# Reading the interface between a minibinder and a glutamine amidotransferase

The starting design was a 94-residue minibinder that sat with its opening loop and first two helices against a bacterial glutamine amidotransferase. All structures and outcomes described here were computed, and none has been verified by measurement.

Target sequence: MKPFLLLQHRYLDEASDDEYEAVLKYGPLSPNEVHRIRMEKQSLGDIDLNEYSGVIVGGGPANVSDPEEKKRPEQLRFEKELNQLYDRIFESDFPYLGMCYGLGSVTRYLNGEVSKERYGETAGAVTINLVPGVTDPVLAGIPSTFRALAGHKEACQALPEGAVLLAGSDACPVQMIRYKKNIYATQFHPEKSGEKGLKIYSNFREICLGV

Starting binder sequence: DWGMSPKSRYLMFRELAQDLLDQLEASLDRDDAAIRELMREVRQFIAELKRAKAEAPGEKLLNRMTREDFREMEQLADAGDVPGLIAFFKRILR

Co-folded model of the target and the binder:
């Protein structure tokens, strides 16, 4: 099996490691099936998407809507590198799952509005509601209402053009999207949301492997 | 049920605290507007911690956070005391 490319943006080692361990546990994936890159610590380098089954972009404390003078040098760099990779991912509809930061990142790439004006959620569990009647392979076995961990200052202010809304919460209308067929992003943290978090990861893995 | 893990909640707040510490250290020579915005973020962090503690009073959200620690953090933020907040966050993240 070709490995998954895991791109992380967490400055705290313990949080980065916890996210990596969740990807392994809930994929499920072995360490040799994940190419882990901590983009806050190192350049992305040359990526050949043909060597990978899919791309996973983790969360982190960075806000894409921050003005440039507030962004760390690492953030300016990894946002530029991500946007360059997105040119290839979005052109080829390459399998992608973005989480928390990853949703903001994708939305800005699609020229959508991300801001702190509305829809922020305090750190904690939120109720996620699937859009009524929506179906998608990534949602297989997931109930129409479930609880997930969220916490974010910024949010998508509207569904990005061309995206399909998959889920919302009472406080945040854009909680999960799909773009084209294989590109997904969530505002909530599936990796921190128990067994239902496991199902989103394993469903994405199946999509990537064509099973 | 889909309960939020105590470990996950702890790591979220620890990550937020570390990010604030890093921003505080980077702001030592910044202008008053940047410092005011950073103090607003510290006060929002305090509010989120208080809310999480009220919702799950038995959970460990950050090590060594007492009622006096919350009061101290609020007083430092109100005063715009960046060196004091740096020392405070280094202590609670230790």
């Amino acid at each position: 099996m070709k490995p998954f490319l895991l791109l992380q943006h967490r400055y705290l080692d313990e949080a980065s490691d916890d996210e990596y361990e969740a990807v392994l546990k809930y994929g499920p994936l072995s360490p040799n099936e994940v190419h882990r890159i901590r983009m806050e610590k190192q350049s992305l380098g040359d990526i050949d998407l043909n060597e990978y089954s899919g791309v996973i972009v983790g969360g982190g404390p960075a806000n894409v809507s921050d003005p440039e003078e507030k962004k760390r040098p690492e953030q300016l760099r990894f946002e530029k590198e991500l946007n360059q990779l997105y040119d290839r991912i979005f052109e080829s509809d390459f399998p992608y799952l973005g989480m928390c930061y990853g949703l903001g990142s994708v939305t800005r790439y699609l020229n959508g509005e991300v801001s702190k004006e509305r829809y922020g959620e305090t750190a904690g569990a939120v109720t996620i509601n699937l859009v009524p009647g929506v179906t998608d392979p990534v949602l297989a076995g997931i109930p129409s209402t479930f609880r997930a961990l969220a916490g974010h200052k910024e949010a998508c202010q509207a569904l990005p053009e061309g995206a399909v809304l998959l889920a919302g919460s009472d406080a945040c209308p854009v909680q999960m999207i799909r773009y084209k067929k294989n590109i997904y992003a969530t505002q909530f943290h599936p990796e921190k949301s128990g067994e239902k978090g496991l199902k989103i990861y394993s469903n994405f893995r199946e999509i990537c492997l064509g099973v | 049920d889909w309960g939020m893990s105590p470990k996950s909640r702890y790591l979220m707040f620890r990550e937020l605290a570390q990010d604030l510490l890093d921003q505080l250290e980077a702001s030592l020579d910044r202008d008053d507007a940047a410092i005011r915005e950073l103090m607003r973020e510290v006060r929002q962090f305090i509010a989120e911690l208080k809310r999480a503690k009220a919702e799950a009073p038995g959970e460990k959200l950050l090590n060594r956070m007492t009622r006096e620690d919350f009061r101290e953090m609020e007083q430092l933020a109100d005063a715009g005391d960046v060196p004091g907040l740096i020392a405070f966050f280094k202590r609670i993240l230790r």

In the binder's opening loop, W2 lay against target F146, R147, S193, K196 and G197, and M4 against target G124, A125 and L149. Helix 1 placed L11 on target E14 and D18, M12 on target A123 and L149, and F13 on A123. It also formed salt bridges, from K7 and R14 to target D18 and E14, from E15 to target R10, and from D19 and D22 to target R72. On helix 2, E41 paired with target K70 and K153, and E48 rested on target T122.

Each variant was built from the best design so far, called the parent, and compared with it. All substitutions were in the binder.

## Helix 1 and its neighbors on helix 2

The first variant changed L to N at position 11 and Q to Y at position 44. In this model, the pair appeared to leave the binder far worse at binding the target. Leucine had lain across target E14 and D18, whereas asparagine reached only E14. Q44 had no stable partner, and tyrosine merely grazed target T122. Binder S8 gained a hydrogen bond to target D18, but W2 and M4 lost some packing. Asparagine offers less nonpolar surface and suits helices poorly, a plausible cost, though the tyrosine may also have contributed.

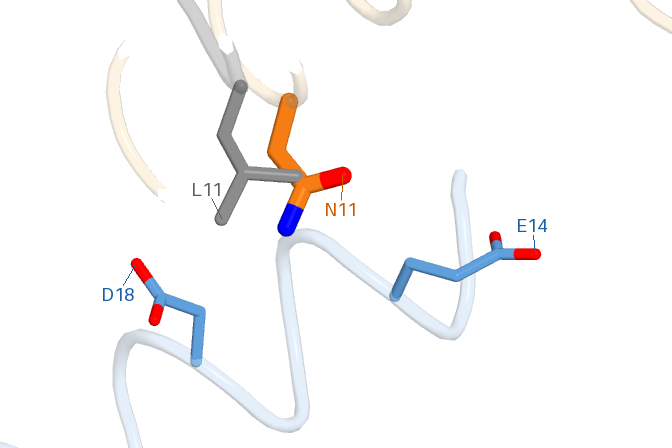
L to N at position 11 beside target E14 and D18, with the old side chain gray, the new one orange and target residues blue. The close-ups each come from a single predicted structure, whose polar contacts are dashed; the description keeps to bonds found in a majority of the models.

According to the prediction, D to A at position 19 with E to W at position 37 made the binder worse at holding the target. Alanine gave up the salt bridge to target R72 and most of the contact with target P61. Tryptophan settled against target K70, which glutamate had only brushed. Binder R14 also lost its bridge to target E14, and W2 lost some packing. The added aromatic contact apparently did not repay these losses.

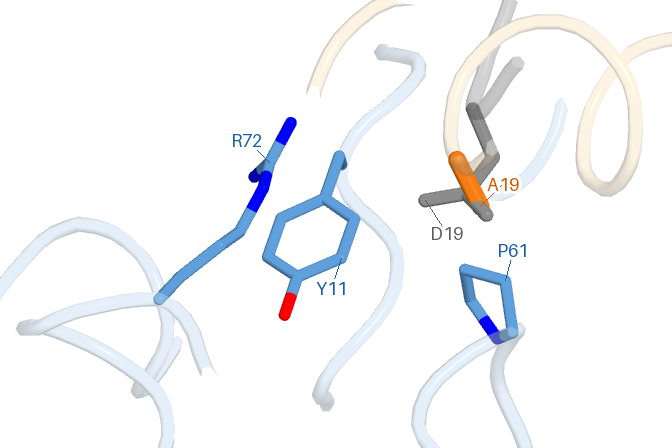
D to A at position 19, with target Y11, P61 and R72.

Predicted binding by the variant with M to Q at position 12 and E to Q at position 15 trailed far behind that of the parent. It could not be placed reliably on the target, so its contacts were unknown. In the parent, M12 had covered nonpolar target A123 and L149, while E15 had paired with target R10 and touched P61. Glutamine made the first site more polar and removed the charge from the second, and either change could have mattered.

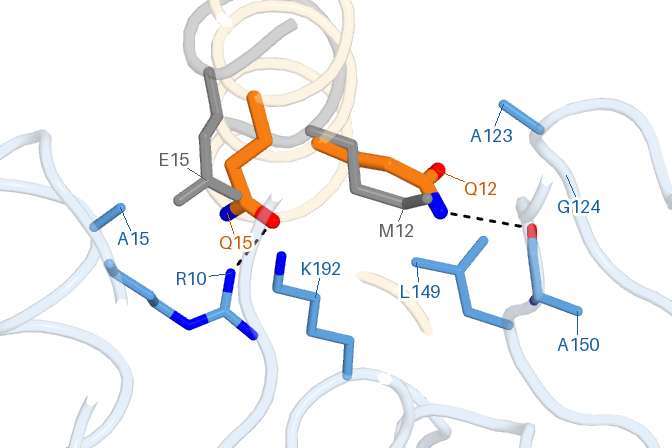
M to Q at position 12 and E to Q at position 15, with target R10, A15, A123 and L149 among the residues drawn.

In the modelled complex, the variant with D to M at position 19, E to A at position 41 and E to N at position 48 bound far less favorably than the parent. Again no trustworthy arrangement emerged. D19 had paired with target R72, E41 with target K70 and K153, and E48 had leaned on target T122. Removing acids opposite such a basic surface probably cost electrostatic attraction, although the substitutions could not be judged separately.

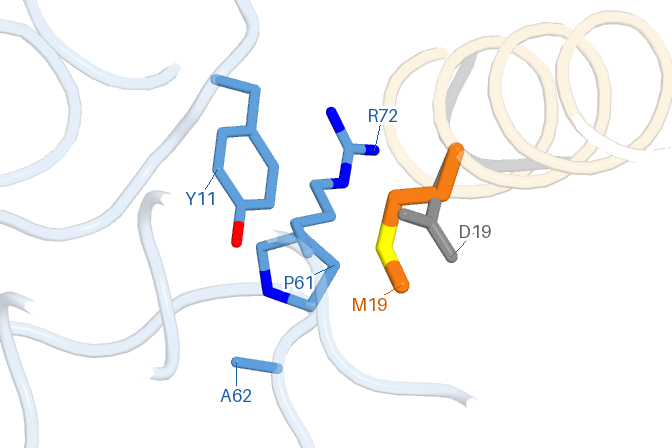
D to M at position 19, with the variant laid onto the parent's pose beside target Y11, P61, A62 and R72.

Next came F to I at position 13, Q to E at position 23 and E to L at position 41. Put simply, this variant was predicted to bind worse. Isoleucine scarcely reached target A123, where the phenyl ring had rested, and leucine abandoned the bridges to target K70 and K153. Position 23, formerly just brushing K70, now paired with K153, as did binder D19. Binder S8 gained a hydrogen bond to target D18, while W2 lost packing. Supplying K153 with other acids was apparently not enough in this combination.

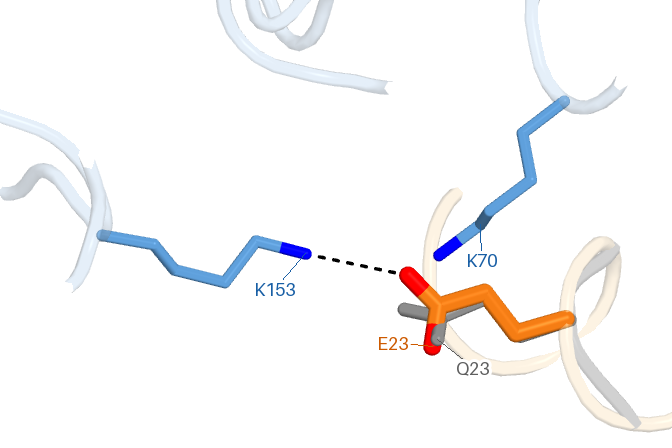
Q to E at position 23, with the old binder laid onto the new pose beside target K70 and K153.

## Helix 2 and the target's loops

The computed verdict on R to K at position 14 with E to S at position 48 was improved binding. Lysine did what arginine had done, lying against target L12 and pairing with target E14. Where glutamate had rested on target T122, serine fitted against target A123 and hydrogen-bonded to its backbone. A short hydroxyl side chain may let a helix approach a loop closely, although neither substitution was tested alone.

The binder also shifted. Its M4 reached target K192, K7 paired with target E21, and S8 bonded to target D18, while W2 left target R147, S193 and K196. This variant became the parent.

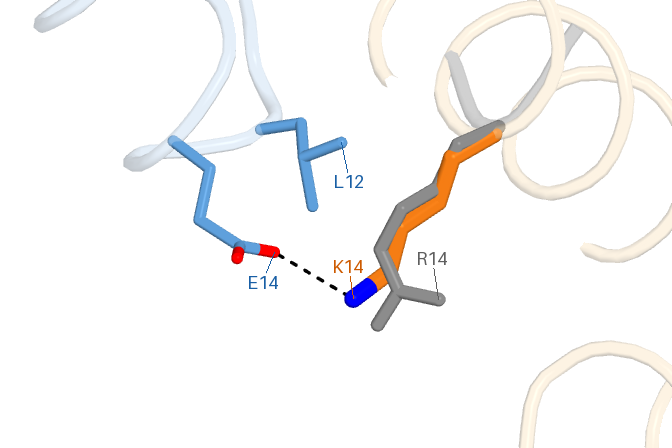
R to K at position 14, with target L12 and E14.

In this model, L to A at position 20, E to D at position 41 and F to L at position 45 appeared to leave the binder better at binding the target. Aspartate kept the bridges to target K70 and K153 and added target K116, so the shorter acid seemed well suited to this lysine cluster. Positions 20 and 45 had no lasting target contact before or after. Nearby, binder D19 paired with K153, and binder Q44 hydrogen-bonded to the backbone of target E121 and H152. Smaller side chains at 20 and 45 may have let the helices settle differently. All three substitutions were carried forward in the new parent.

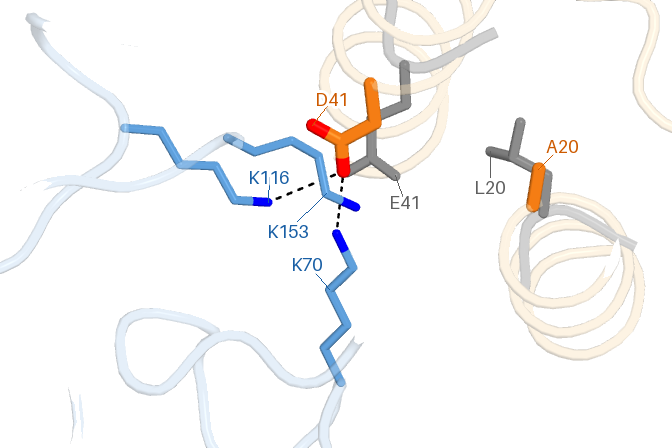
E to D at position 41 and L to A at position 20, with target K70, K116 and K153.

## The binder's periphery and contact face

According to the prediction, D to S at position 1 with M to I at position 65 made the binder far worse at holding the target. Neither loop position engaged the target in either design, and the only contact lost was between binder W2 and target G124. The contacts did not explain so large a drop.

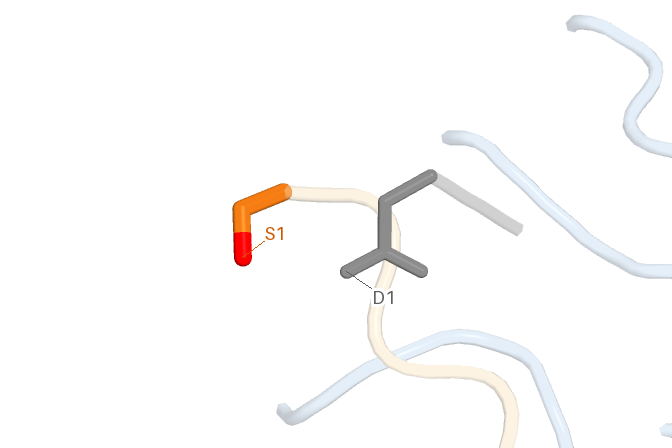
D to S at position 1, with the old binder laid onto the new pose and no target residue near enough to draw.

Computed binding by the variant with K to R at position 14, D to E at position 22 and S to D at position 48 fell far short of the parent's. R14 retained target L12 and E14, and E22 retained target R72. Aspartate at 48, however, lost the backbone hydrogen bond to target A123 and rested on T122 instead. Binder D41 also lost target K116, and W2 lost target L149. Unlike a hydroxyl, a carboxylate cannot donate a hydrogen bond and is costly to bury, which made position 48 the likeliest suspect.

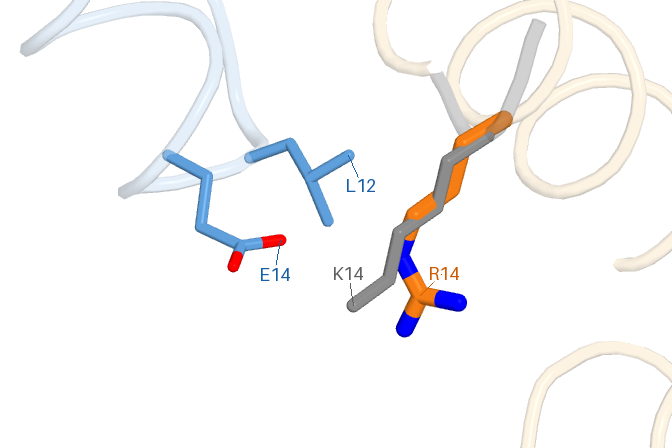
K to R at position 14, with target L12 and E14.

In the modelled complex, the variant with D to S at position 1, E to A at position 68 and E to L at position 72 bound about as favorably as the parent. None of these positions, in the opening loop and helix 4, held the target before or after, and the parent was kept. Tolerance of serine here suggested that the earlier drop owed more to isoleucine at 65, perhaps through the binder's own fold.

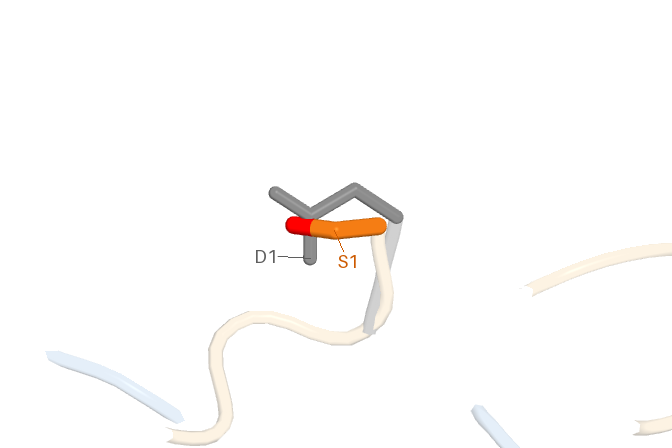
D to S at position 1, with no target residue close enough to show.

Another variant combined M to K at position 12, D to L at position 41 and S to E at position 48. In short, it was predicted to bind far worse. Lysine traded methionine's packing on target L149 for a hydrogen bond to the backbone of target G151. Leucine lost the target's lysine cluster, and glutamate lost target A123. The binder shifted, and its Q44 let go of target E121, H152 and K153. Each substitution looked mismatched: a charge facing a nonpolar patch, a hydrocarbon facing lysines, and a long acid where serine had fitted.

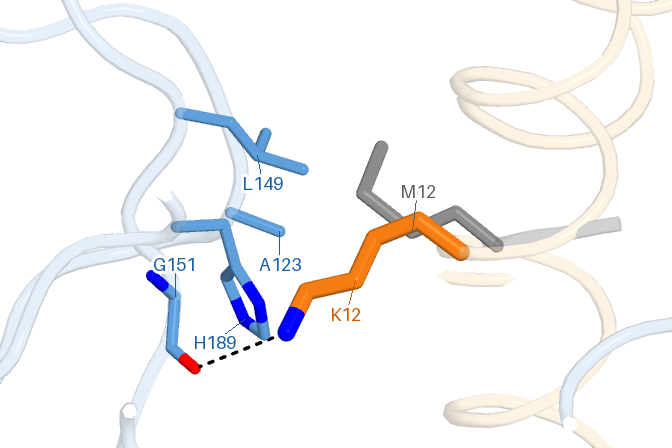
M to K at position 12, with target A123, L149, G151 and H189.

The predicted verdict on M to W at position 4, D to W at position 22 and Q to E at position 44 was greatly reduced binding. W4 kept target L149 but exchanged target K192 for G124. W22 still lay against target R72, without the salt bridge. E44 lost the backbone bonds to target E121 and H152 and only skimmed K153, plausibly because glutamate lacks glutamine's amide donor. The binder moved and found other salt bridges, but its W2 lost target G124 and L149, and its S8 lost target D18.

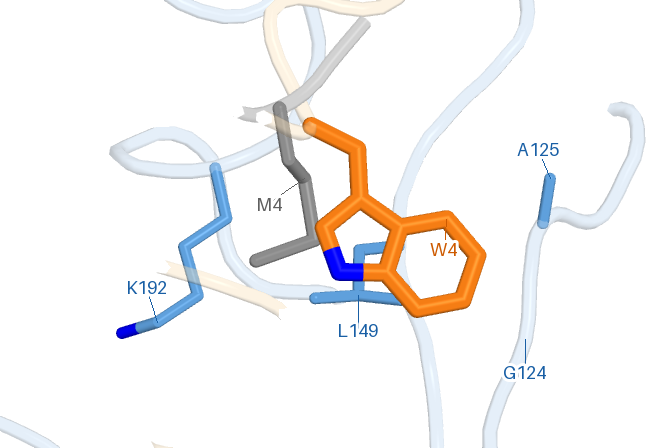
M to W at position 4, with target G124, A125, L149 and K192.

In this model, D to S at position 1 with K to E at position 90 appeared to leave the binder no better or worse at binding the target. Neither site had a persistent target contact in either form, which probably explained why even a charge reversal on helix 5 was tolerated. The parent stayed.

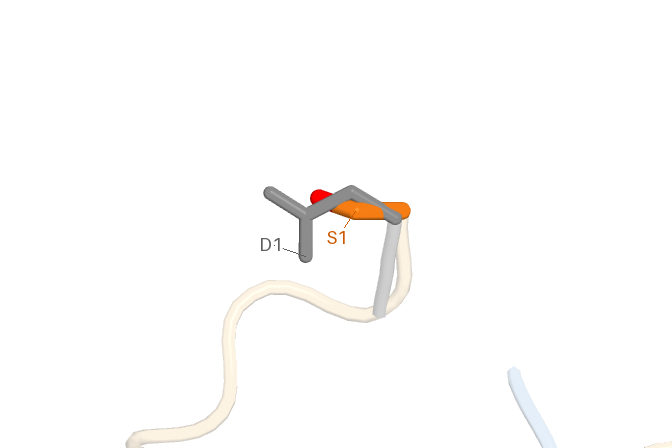
D to S at position 1, with no target residue within drawing distance.

According to the prediction, M to L at position 12 with D to E at position 32 made the binder no better or worse at holding the target. Leucine covered target L149 as methionine had, position 32 stayed out of the interface, and binder R40 gained contact with target K116. Set beside the glutamine and lysine variants, this suggested that nonpolar character mattered more at position 12 than exact shape. Neither substitution was kept.

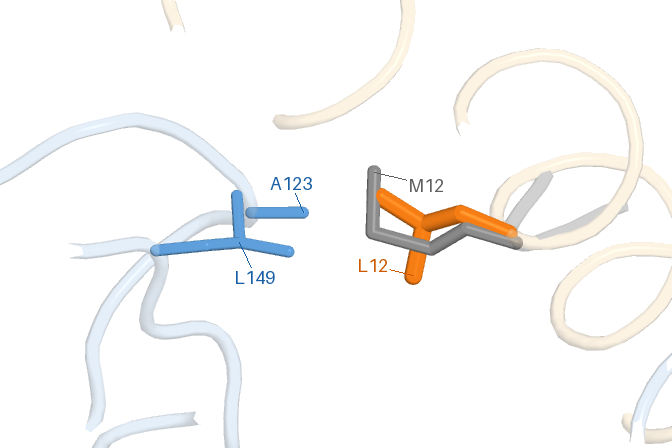
M to L at position 12, with target A123 and L149.

## Around target T122 to A125

Predicted binding by the variant with K to R at position 14, S to Q at position 48 and R to A at position 51 lagged far behind the parent's. In the parent, R51 lay along target A123 and G124, hydrogen-bonding to the backbone of T122 and A125 and to the T122 side chain. Alanine did none of this. Glutamine at 48 exchanged the A123 backbone bond for contact with T122, and R14 kept target L12 but lost its bridge to target E14. Binder F13, D19 and D41 also lost contacts, suggesting that releasing this loop disturbed the wider interface.

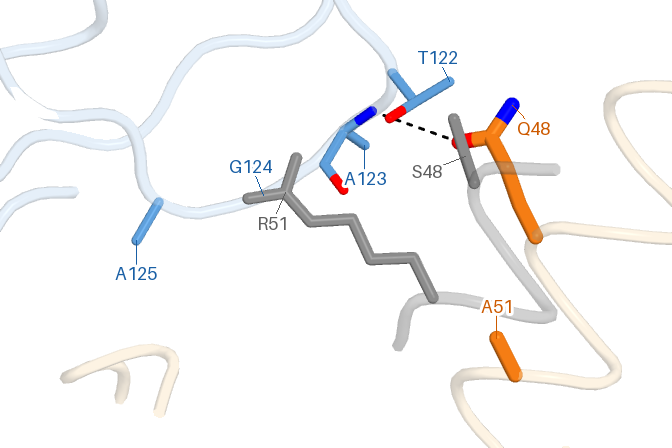
R to A at position 51 and S to Q at position 48, with target T122, A123, G124 and A125.

In the modelled complex, the variant with F to Y at position 13 and L to M at position 16 bound less favorably than the parent. Tyrosine lost phenylalanine's contact with target A123, while methionine settled onto that residue, which leucine had only grazed. Binder W2 gained a backbone hydrogen bond with target G194. The added hydroxyl may have been awkward in a snug nonpolar site, but the contacts did not clearly account for the decline.

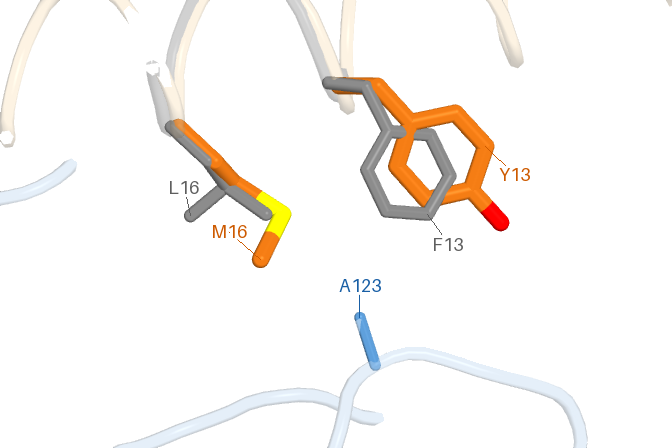
F to Y at position 13 and L to M at position 16, with target A123.

As for K to R at position 14, D to L at position 41 and R to A at position 51, this variant was expected to bind far worse. R14 lost its bridge to target E14 and hardly met target L12. Leucine kept only a glancing contact with target K153, and alanine released the target loop from T122 to A125. The binder shifted, and its Q44 lost its backbone bonds. Helix 2 had thus shed much of its polar attachment, a likely cause of the drop.

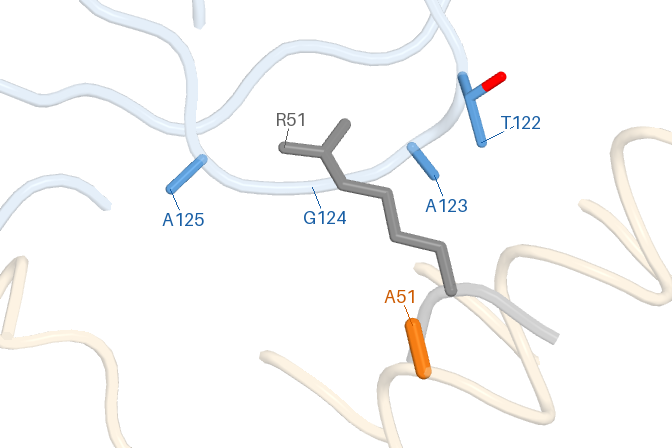
R to A at position 51, with target T122, A123, G124 and A125.

## The whole interface

The best design overall was the seventh variant, predicted to bind far better than the start and modelled with a confident interface. It carried R to K at position 14, L to A at position 20, E to D at position 41, F to L at position 45 and E to S at position 48.

Final binder sequence: DWGMSPKSRYLMFKELAQDALDQLEASLDRDDAAIRELMRDVRQLIASLKRAKAEAPGEKLLNRMTREDFREMEQLADAGDVPGLIAFFKRILR

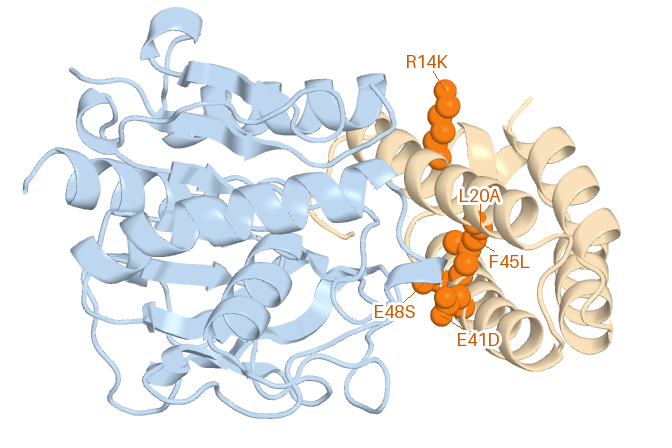
The whole final complex, with the target pale blue, the binder pale orange and side chains that differ from the start as orange spheres.

On helix 2, the predictions favored a short acid at position 41 facing target K70, K116 and K153. They also favored side chains that could hydrogen-bond to the backbone of the target's loops: glutamine at 44, a small serine at 48 and arginine at 51. Smaller residues at 20 and 45 accompanied this arrangement without holding the target themselves.

On helix 1, they favored leucine at 11, methionine or leucine at 12 against target L149, and phenylalanine at 13 against target A123. Around these, binder K7 and K14 met target E21 and E14, S8 bonded to target D18, and acids at 15, 19 and 22 met target R10, K153 and R72. In the opening loop, W2 and M4 covered target L149, and G3 bonded to the backbone of target G194.

Because substitutions came in groups, the lessons for single positions remained inferences. Within that limit, the predictions favored avoiding polar residues at 11 to 13, the loss of acids facing the target's basic patch, acidic or longer side chains at 48, and the removal of hydrogen-bond donors at 44 and 51.